The starting design is a 92-residue minibinder that lays two helices against a ferritin-like domain-containing protein from Rhodobacterales.

Target sequence: MATTVGTENTAEKLIENCILLEHDAIAAYDTVIERLDSAEYKAQVSAFRDDHHAHLDALRTLAEAHGVTPPTEGDMKQMLTTGKVKLADMMGDDASILRAMSTNESDTVSAYQHASENASLPAEMAGMVETALADEKRHKAWMESHSTAD

Starting design: MDKEEKNALTVLLIHAAFFQIKSHSFNEKLAEAIAAANDPSLSEEEKAEARFDLEFQLDALNSSAGYLSEALEEYKEAVRRRKAREKKKKHQ

Structure prediction before any mutation:
Amino acid sequence: MATTVGTENTAEKLIENCILLEHDAIAAYDTVIERLDSAEYKAQVSAFRDDHHAHLDALRTLAEAHGVTPPTEGDMKQMLTTGKVKLADMMGDDASILRAMSTNESDTVSAYQHASENASLPAEMAGMVETALADEKRHKAWMESHSTAD
Amino acid sequence: MDKEEKNALTVLLIHAAFFQIKSHSFNEKLAEAIAAANDPSLSEEEKAEARFDLEFQLDALNSSAGYLSEALEEYKEAVRRRKAREKKKKHQ
Repeated sequence: MATTVGTENTAEKLIENCILLEHDAIAAYDTVIERLDSAEYKAQVSAFRDDHHAHLDALRTLAEAHGVTPPTEGDMKQMLTTGKVKLADMMGDDASILRAMSTNESDTVSAYQHASENASLPAEMAGMVETALADEKRHKAWMESHSTAD
Repeated sequence: MDKEEKNALTVLLIHAAFFQIKSHSFNEKLAEAIAAANDPSLSEEEKAEARFDLEFQLDALNSSAGYLSEALEEYKEAVRRRKAREKKKKHQ
């Protein structure tokens, strides 16, 4: 089921939920980057994570302008660090990891597509939504092209 | 276990980890929303904000559950394909 993020009825809720989504995306990247074998793939996926951080920075500026306290990072890193959630050592090849990640990018594509069509989208947010949507489509396409190990 | 199975299992394990994380986050926000609903010192706006946070986590959990279910089915198919190949080789 695709996310409903991006369909919010107010600018404030839209900004808030996009921030939460970006935190989730970054946490997903943090979970898997160290498990990639290819140094080239680690570098590329890390660059994609940097794009998410740039989106988050833009959203925080919008939050300040709209009187929204930006949501902070969730518990995901702590759960992984404390061993509450573990990834098995029996990982498949890099393509399989990238396939799992491409579904997370589908959620961010959907959210920013929704935001771009949302009547509540503030004019000052339109530019970052356009950039973020393009970034997420590029991330997804790259991951899909490298996830069909077969 | 062959390569197809290992790869499908890896996808399954990653989505299982994401689901466990989202389940924990959802449970935390559910507890907060219940506490807010029962706290007479909170405004209706504060109670509504707690419900809004819970709705976000429910959406995230539901999406994660979908990905997990799909990954499980793909893993089951990979196992079936390997067993079929082994049975065919055994009868040759």

Binder helix 1 runs from the target's Asp93 and Ser96, past Ala28 and Ala100, to Met76 and Met79. Helix 2 meets the target's N-terminal loop and the helical residues Asn17, Thr103 and Asp107. The structures and every shift in binding described here come from computation, and no measurement has confirmed them.

Mutations always refer to the binder. Each variant is compared with the working design, the best so far, which is initially the starting design.

## Variant 1: position 22

Q: Lys22, on helix 1, forms a salt bridge with the target's Asp24. What does p.Lys22Glu do?

A: Predicted affinity decreases. Glu22 finds no lasting partner, probably because an attraction to Asp24 has become a repulsion. The mutation is dropped.

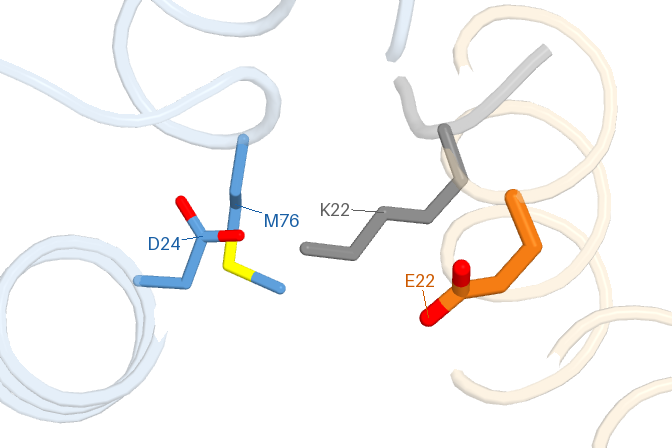
The site of p.Lys22Glu near Asp24 and Met76, with the old side chain gray, the new one orange and target residues blue. Dashes in these pictures mark polar contacts in a single prediction; the text follows the consensus of the predictions, so the two can differ.

## Variant 2: positions 18 and 22

Q: Phe18, on helix 1, rests against the target's Ala28, Thr31 and Asn104, while Lys22 pairs with Asp24. How does p.Phe18His+p.Lys22Leu fare?

A: Predicted affinity decreases sharply, and the pair is discarded. The complex cannot be modelled reliably. Histidine is more polar than phenylalanine and leucine cannot form a salt bridge, so either could contribute.

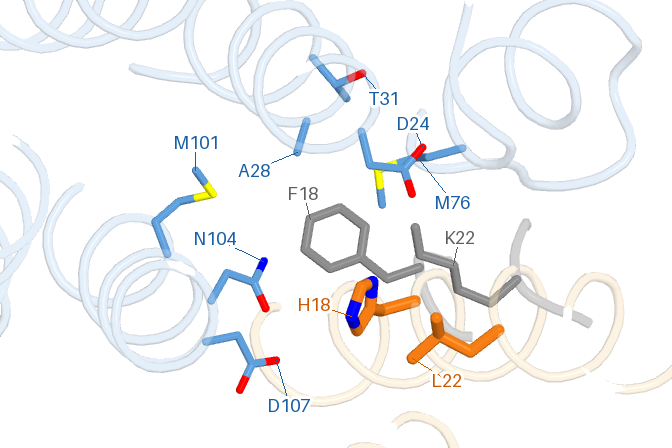
The sites of p.Phe18His+p.Lys22Leu, with target residues including Asp24, Ala28 and Asn104.

## Variant 3: positions 18 and 24

Q: Farther along helix 1 from Phe18, His24 touches the target's Met79. What follows from p.Phe18Ile+p.His24Glu?

A: There is a large decrease in predicted affinity, so neither is kept. Glu24 still touches Met79, but Ile18 meets Met76 instead of the ring's former partners. Lost packing is a plausible cause, though the added charge may also matter.

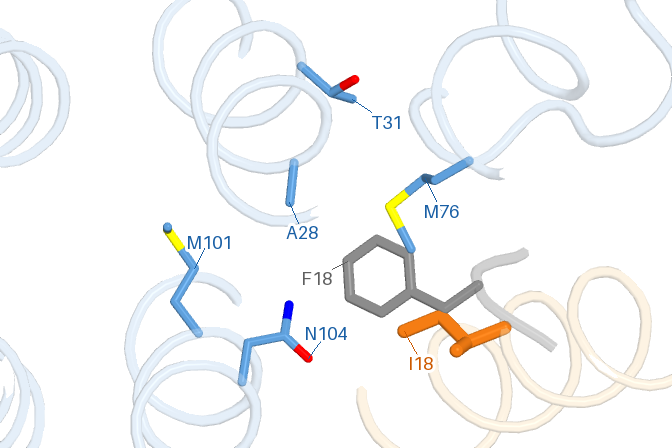
The p.Phe18Ile site, with target Ala28, Thr31, Met76 and Asn104.

## Variant 4: position 18

Q: What if p.Phe18Asp alone replaces the ring beside the target's Ala28, Thr31 and Asn104?

A: Predicted affinity decreases steeply, and Phe18 stays. No dependable placement of the binder emerges. A short, charged side chain probably cannot fill this largely nonpolar site and is costly to shield from water.

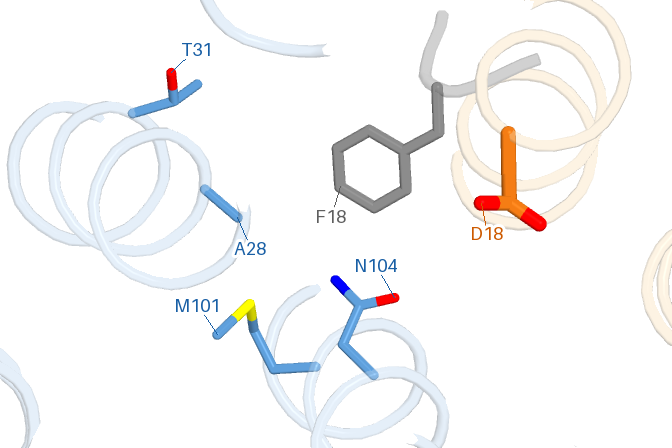
The p.Phe18Asp site, with target Ala28, Thr31, Met101 and Asn104.

## Variant 5: positions 52 and 63

Q: On helix 2, Phe52 lies against the target's Lys13 and Asn17, and Ser63 hydrogen-bonds to Asp107. What is the effect of p.Phe52Ala+p.Ser63Asn?

A: Predicted affinity holds about steady, and the working design stands. Ala52 only grazes Lys13, while Asn63 preserves the bond to Asp107. The Phe52 ring seems to add little, unless the two changes offset each other.

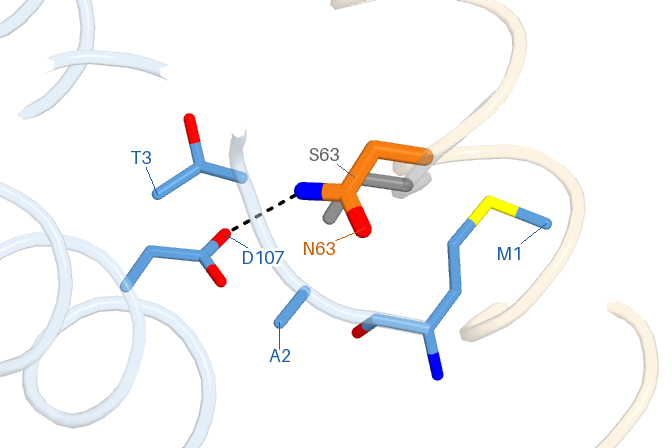
The p.Ser63Asn site, with target Met1, Ala2, Thr3 and Asp107.

## Variant 6: positions 56 and 67

Q: Also on helix 2, Phe56 contacts the target's Val5, Asn17 and Leu20, and Tyr67 hydrogen-bonds to Asp107 and the Thr103 backbone. How does p.Phe56Asn+p.Tyr67Phe compare?

A: Predicted affinity is essentially unchanged, and the pair is not adopted. Phe67 loses the hydrogen bonds but still leans on Thr103. Asn56 bonds to the target's Thr4, and binder Ser25 to Asp75, which may compensate.

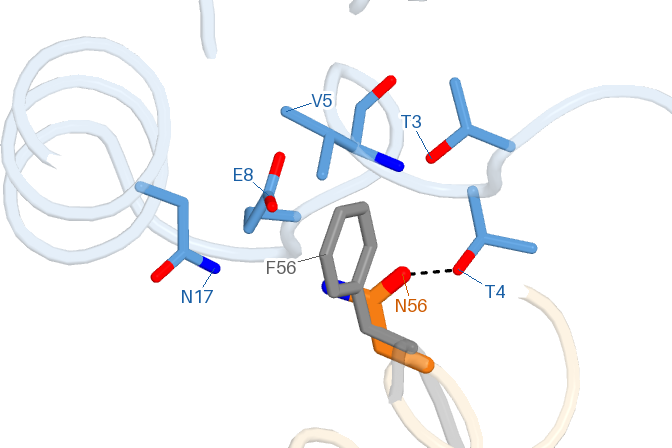
The p.Phe56Asn site near target Thr4, Val5 and Asn17, with the old binder overlaid on the new pose.

## Variant 7: positions 18 and 56

Q: Phe18 sits by the target's Ala28 and Thr31, and Phe56 by Val5 and Leu20. What happens with p.Phe18Arg+p.Phe56Trp?

A: Predicted affinity decreases, and both are set aside. Arg18 hydrogen-bonds to the target's Asn104 and pairs with Asp107, while Trp56 bonds to the Thr4 backbone. These polar gains may not repay the lost packing at Ala28 and Thr31, though neither mutation is tested alone.

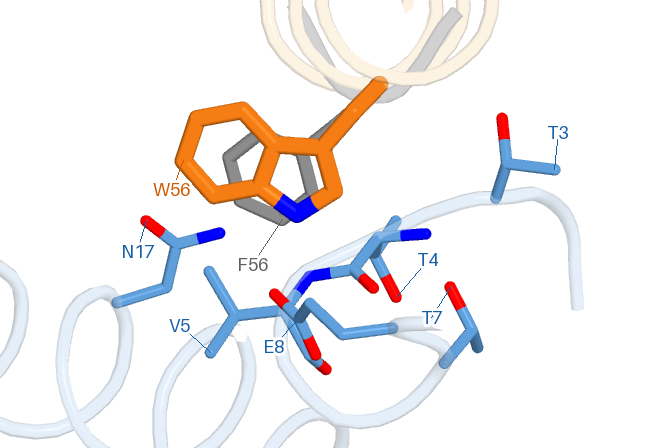
The p.Phe56Trp site near target Thr4, Val5 and Asn17, with the old binder overlaid on the new pose.

## Variant 8: positions 10 and 18

Q: Thr10, on helix 1, touches the target's Ser96 and hydrogen-bonds to the Gly92 backbone. What comes of changing it along with the Phe18 ring, in p.Thr10Glu+p.Phe18Leu?

A: A large decrease in predicted affinity rules the pair out. The modelled arrangement is too uncertain to read. Glutamate may fit poorly against the loop, and leucine may underfill the ring's site.

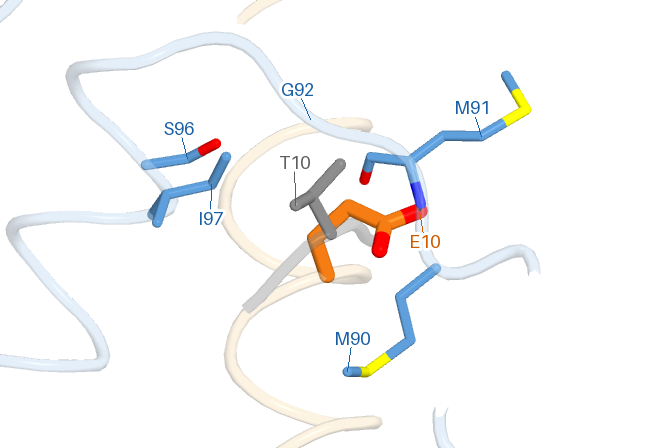
The p.Thr10Glu site, with target Met90, Gly92 and Ser96.

## Variant 9: positions 25 and 52

Q: Ser25, on helix 1, has no stable target contact, while Phe52 touches the target's Lys13 and Asn17. What does p.Ser25Arg+p.Phe52Tyr do?

A: Predicted affinity increases, and this becomes the working design. Arg25 forms salt bridges with the target's Asp24 and Asp75. Tyr52 hydrogen-bonds to the Thr7 backbone and rests on Asn9. A long cation suits the acidic patch and a hydroxyl suits exposed backbone, so both may help.

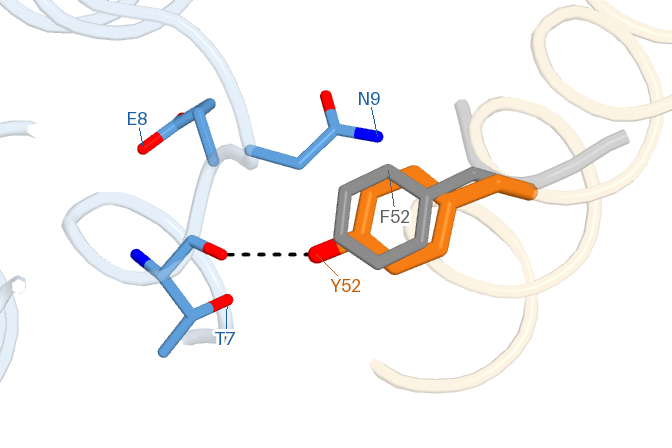
The p.Phe52Tyr site near target Thr7, Glu8 and Asn9, with the old binder overlaid on the new pose.

## Variant 10: positions 18 and 56

Q: Phe18 now contacts the target's Ala28, Met76 and Asn104, and Phe56 lies along Thr4, Val5, Thr7 and Glu8. How does p.Phe18Leu+p.Phe56Asn fare?

A: Predicted affinity decreases, so both rings remain. Leu18 merely brushes Met76 and Asn104, and Asn56 retains only Thr4. Because Asn56 was tolerated in variant 6, Leu18 is the likelier cause, although the background differs.

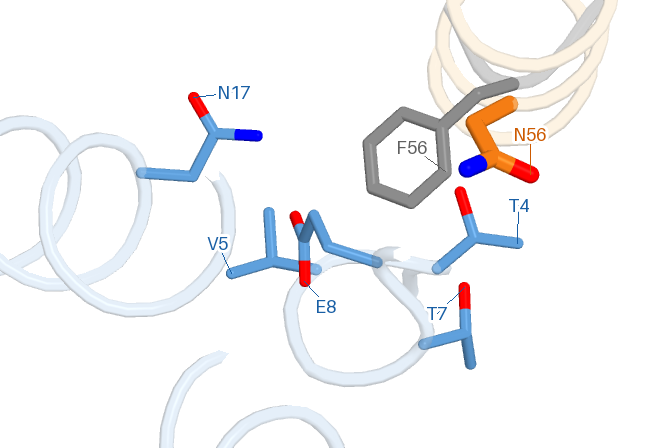
The p.Phe56Asn site, with target Thr4, Val5, Thr7 and Glu8.

## Variant 11: positions 1 and 67

Q: The binder's Met1, ahead of helix 1, touches the target's Met91, and Tyr67 touches Thr103 and bonds to Asp107. What results from p.Met1Arg+p.Tyr67Leu?

A: The pair decreases predicted affinity and is dropped. Arg1 has no settled contact, and Leu67 meets the target's Met1 and Thr103 without bonding to Asp107. Variant 6 tolerated losing that bond, so losing the ring or the methionine packing may matter more.

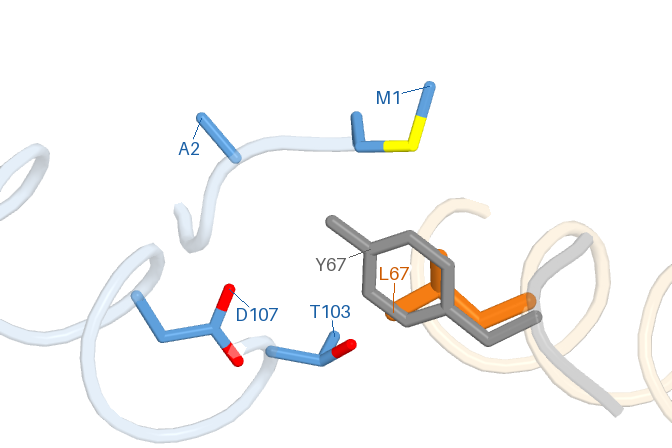
The p.Tyr67Leu site, with target Met1, Thr103 and Asp107.

## Variant 12: position 18

Q: With Phe18 against the target's Ala28, Met76 and Asn104, what does the uncharged substitution p.Phe18Gln do?

A: Predicted affinity decreases greatly, and Phe18 is retained. Gln18 scarcely reaches Met76 and Asn104, and the binder's Ile14 and His15 lose contact with Ile97 and Ala100, respectively. The ring probably helps seat this whole stretch of helix.

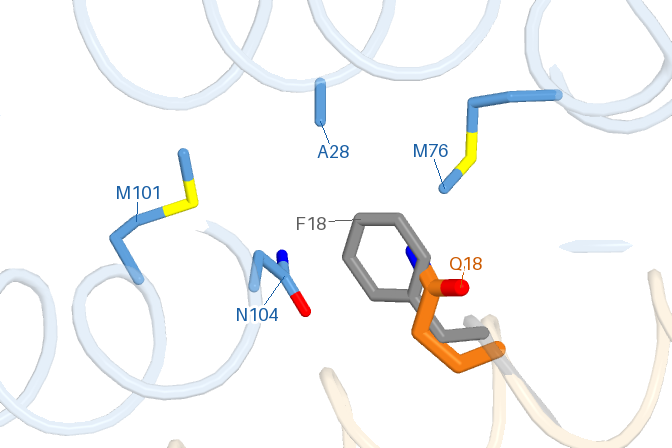
The p.Phe18Gln site, with target Ala28, Met76, Met101 and Asn104.

## Variant 13: position 17

Q: Ala17, on helix 1, touches the target's Val85 and Leu87. What is the effect of p.Ala17Phe?

A: Predicted affinity increases greatly, and the mutation joins the working design. Phe17 reaches the target's Thr31, Leu80 and Val85, while neighbouring Phe18 gains Val32 and Met101. Filling hydrophobic space that alanine left open apparently outweighs the loss of some polar contacts to the target's Asp93.

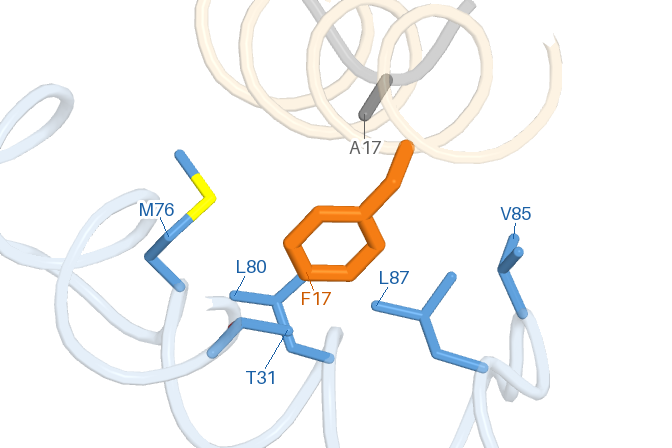
The p.Ala17Phe site, with target Thr31, Leu80, Val85 and Leu87.

## Variant 14: position 28

Q: Glu28, on helix 1, sits near the target's Asp75, which is also negative. What follows from p.Glu28Pro?

A: Predicted affinity decreases, and Glu28 stays. Pro28 removes the repulsion but makes no lasting contact, and the binder's Ser63 loses its bond to the target's Asp107. Proline lacks a backbone NH and may distort the helix, though the contacts do not establish this.

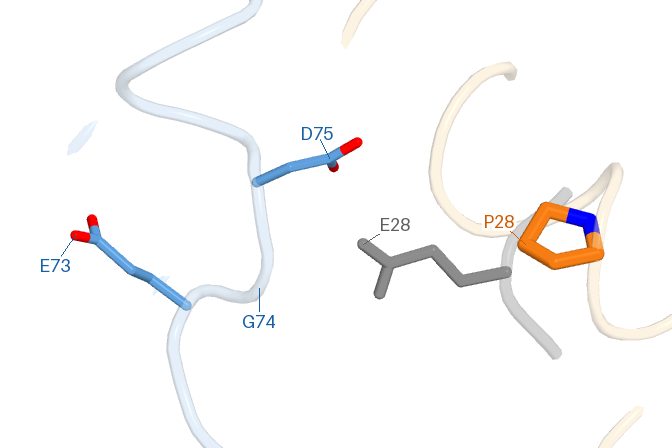
The p.Glu28Pro site, with target Glu73, Gly74 and Asp75.

## Variant 15: positions 13 and 14

Q: On helix 1, Leu13 just grazes the target's Leu87, and Ile14 contacts Met90, Ile97 and Ala100. How does p.Leu13Gln+p.Ile14Leu compare?

A: Predicted affinity increases, and both are carried forward. Gln13 hydrogen-bonds to the target's Asp89 backbone and touches Met90. Leu14 keeps isoleucine's partners and adds Leu87. A polar group at the edge and a better-fitting hydrophobe inside could each contribute.

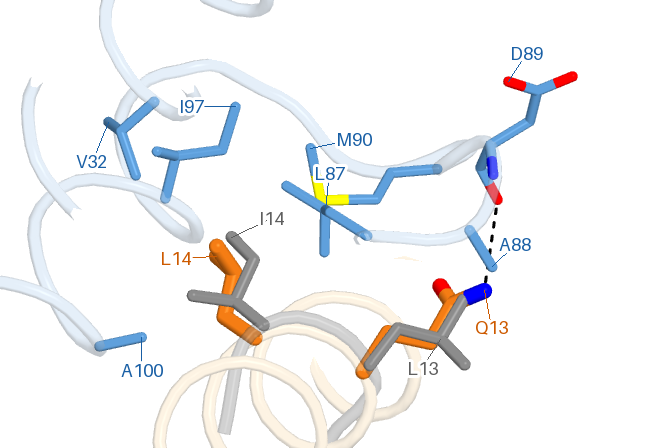
The sites of p.Leu13Gln+p.Ile14Leu, with target residues including Leu87, Asp89, Met90 and Ile97.

## What the predictions favor

The best design overall is variant 15, carrying p.Leu13Gln+p.Ile14Leu+p.Ala17Phe+p.Ser25Arg+p.Phe52Tyr. Its predicted affinity is far above the starting design's, and its interface is modelled with confidence.

Final design: MDKEEKNALTVLQLHAFFFQIKSHRFNEKLAEAIAAANDPSLSEEEKAEARYDLEFQLDALNSSAGYLSEALEEYKEAVRRRKAREKKKKHQ

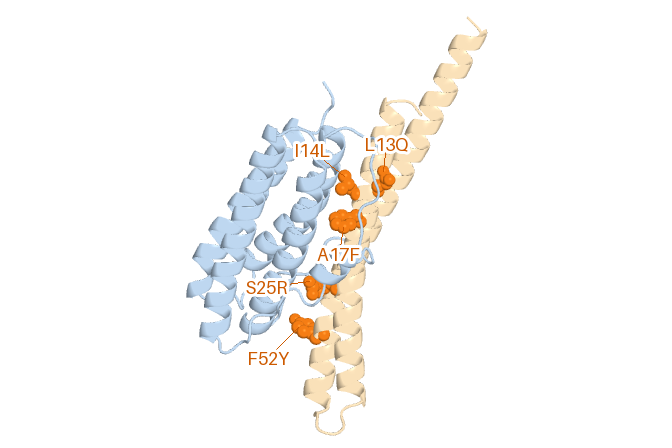
The whole final complex, with the target pale blue, the binder pale orange and side chains that differ from the start as orange spheres.

The predictions favor a hydrophobic centre on helix 1: Phe18 against the target's Ala28, Ala100, Met101 and Asn104, Phe17 against Thr31, Leu80 and Val85, and Leu14 against Leu87 and Ile97. Beside it, they favor positive side chains at binder positions 22 and 25, facing the target's Asp24. Hydrogen bonding from binder Gln13 and Tyr52 to the target's loops accompanies predicted gains, though neither is tested alone. Helix 2 appears more tolerant, particularly at positions 52 and 63.

The changes to avoid are replacing Phe18, since every variant that does so decreases predicted affinity, placing an acid at position 22, and putting proline into the helix at position 28.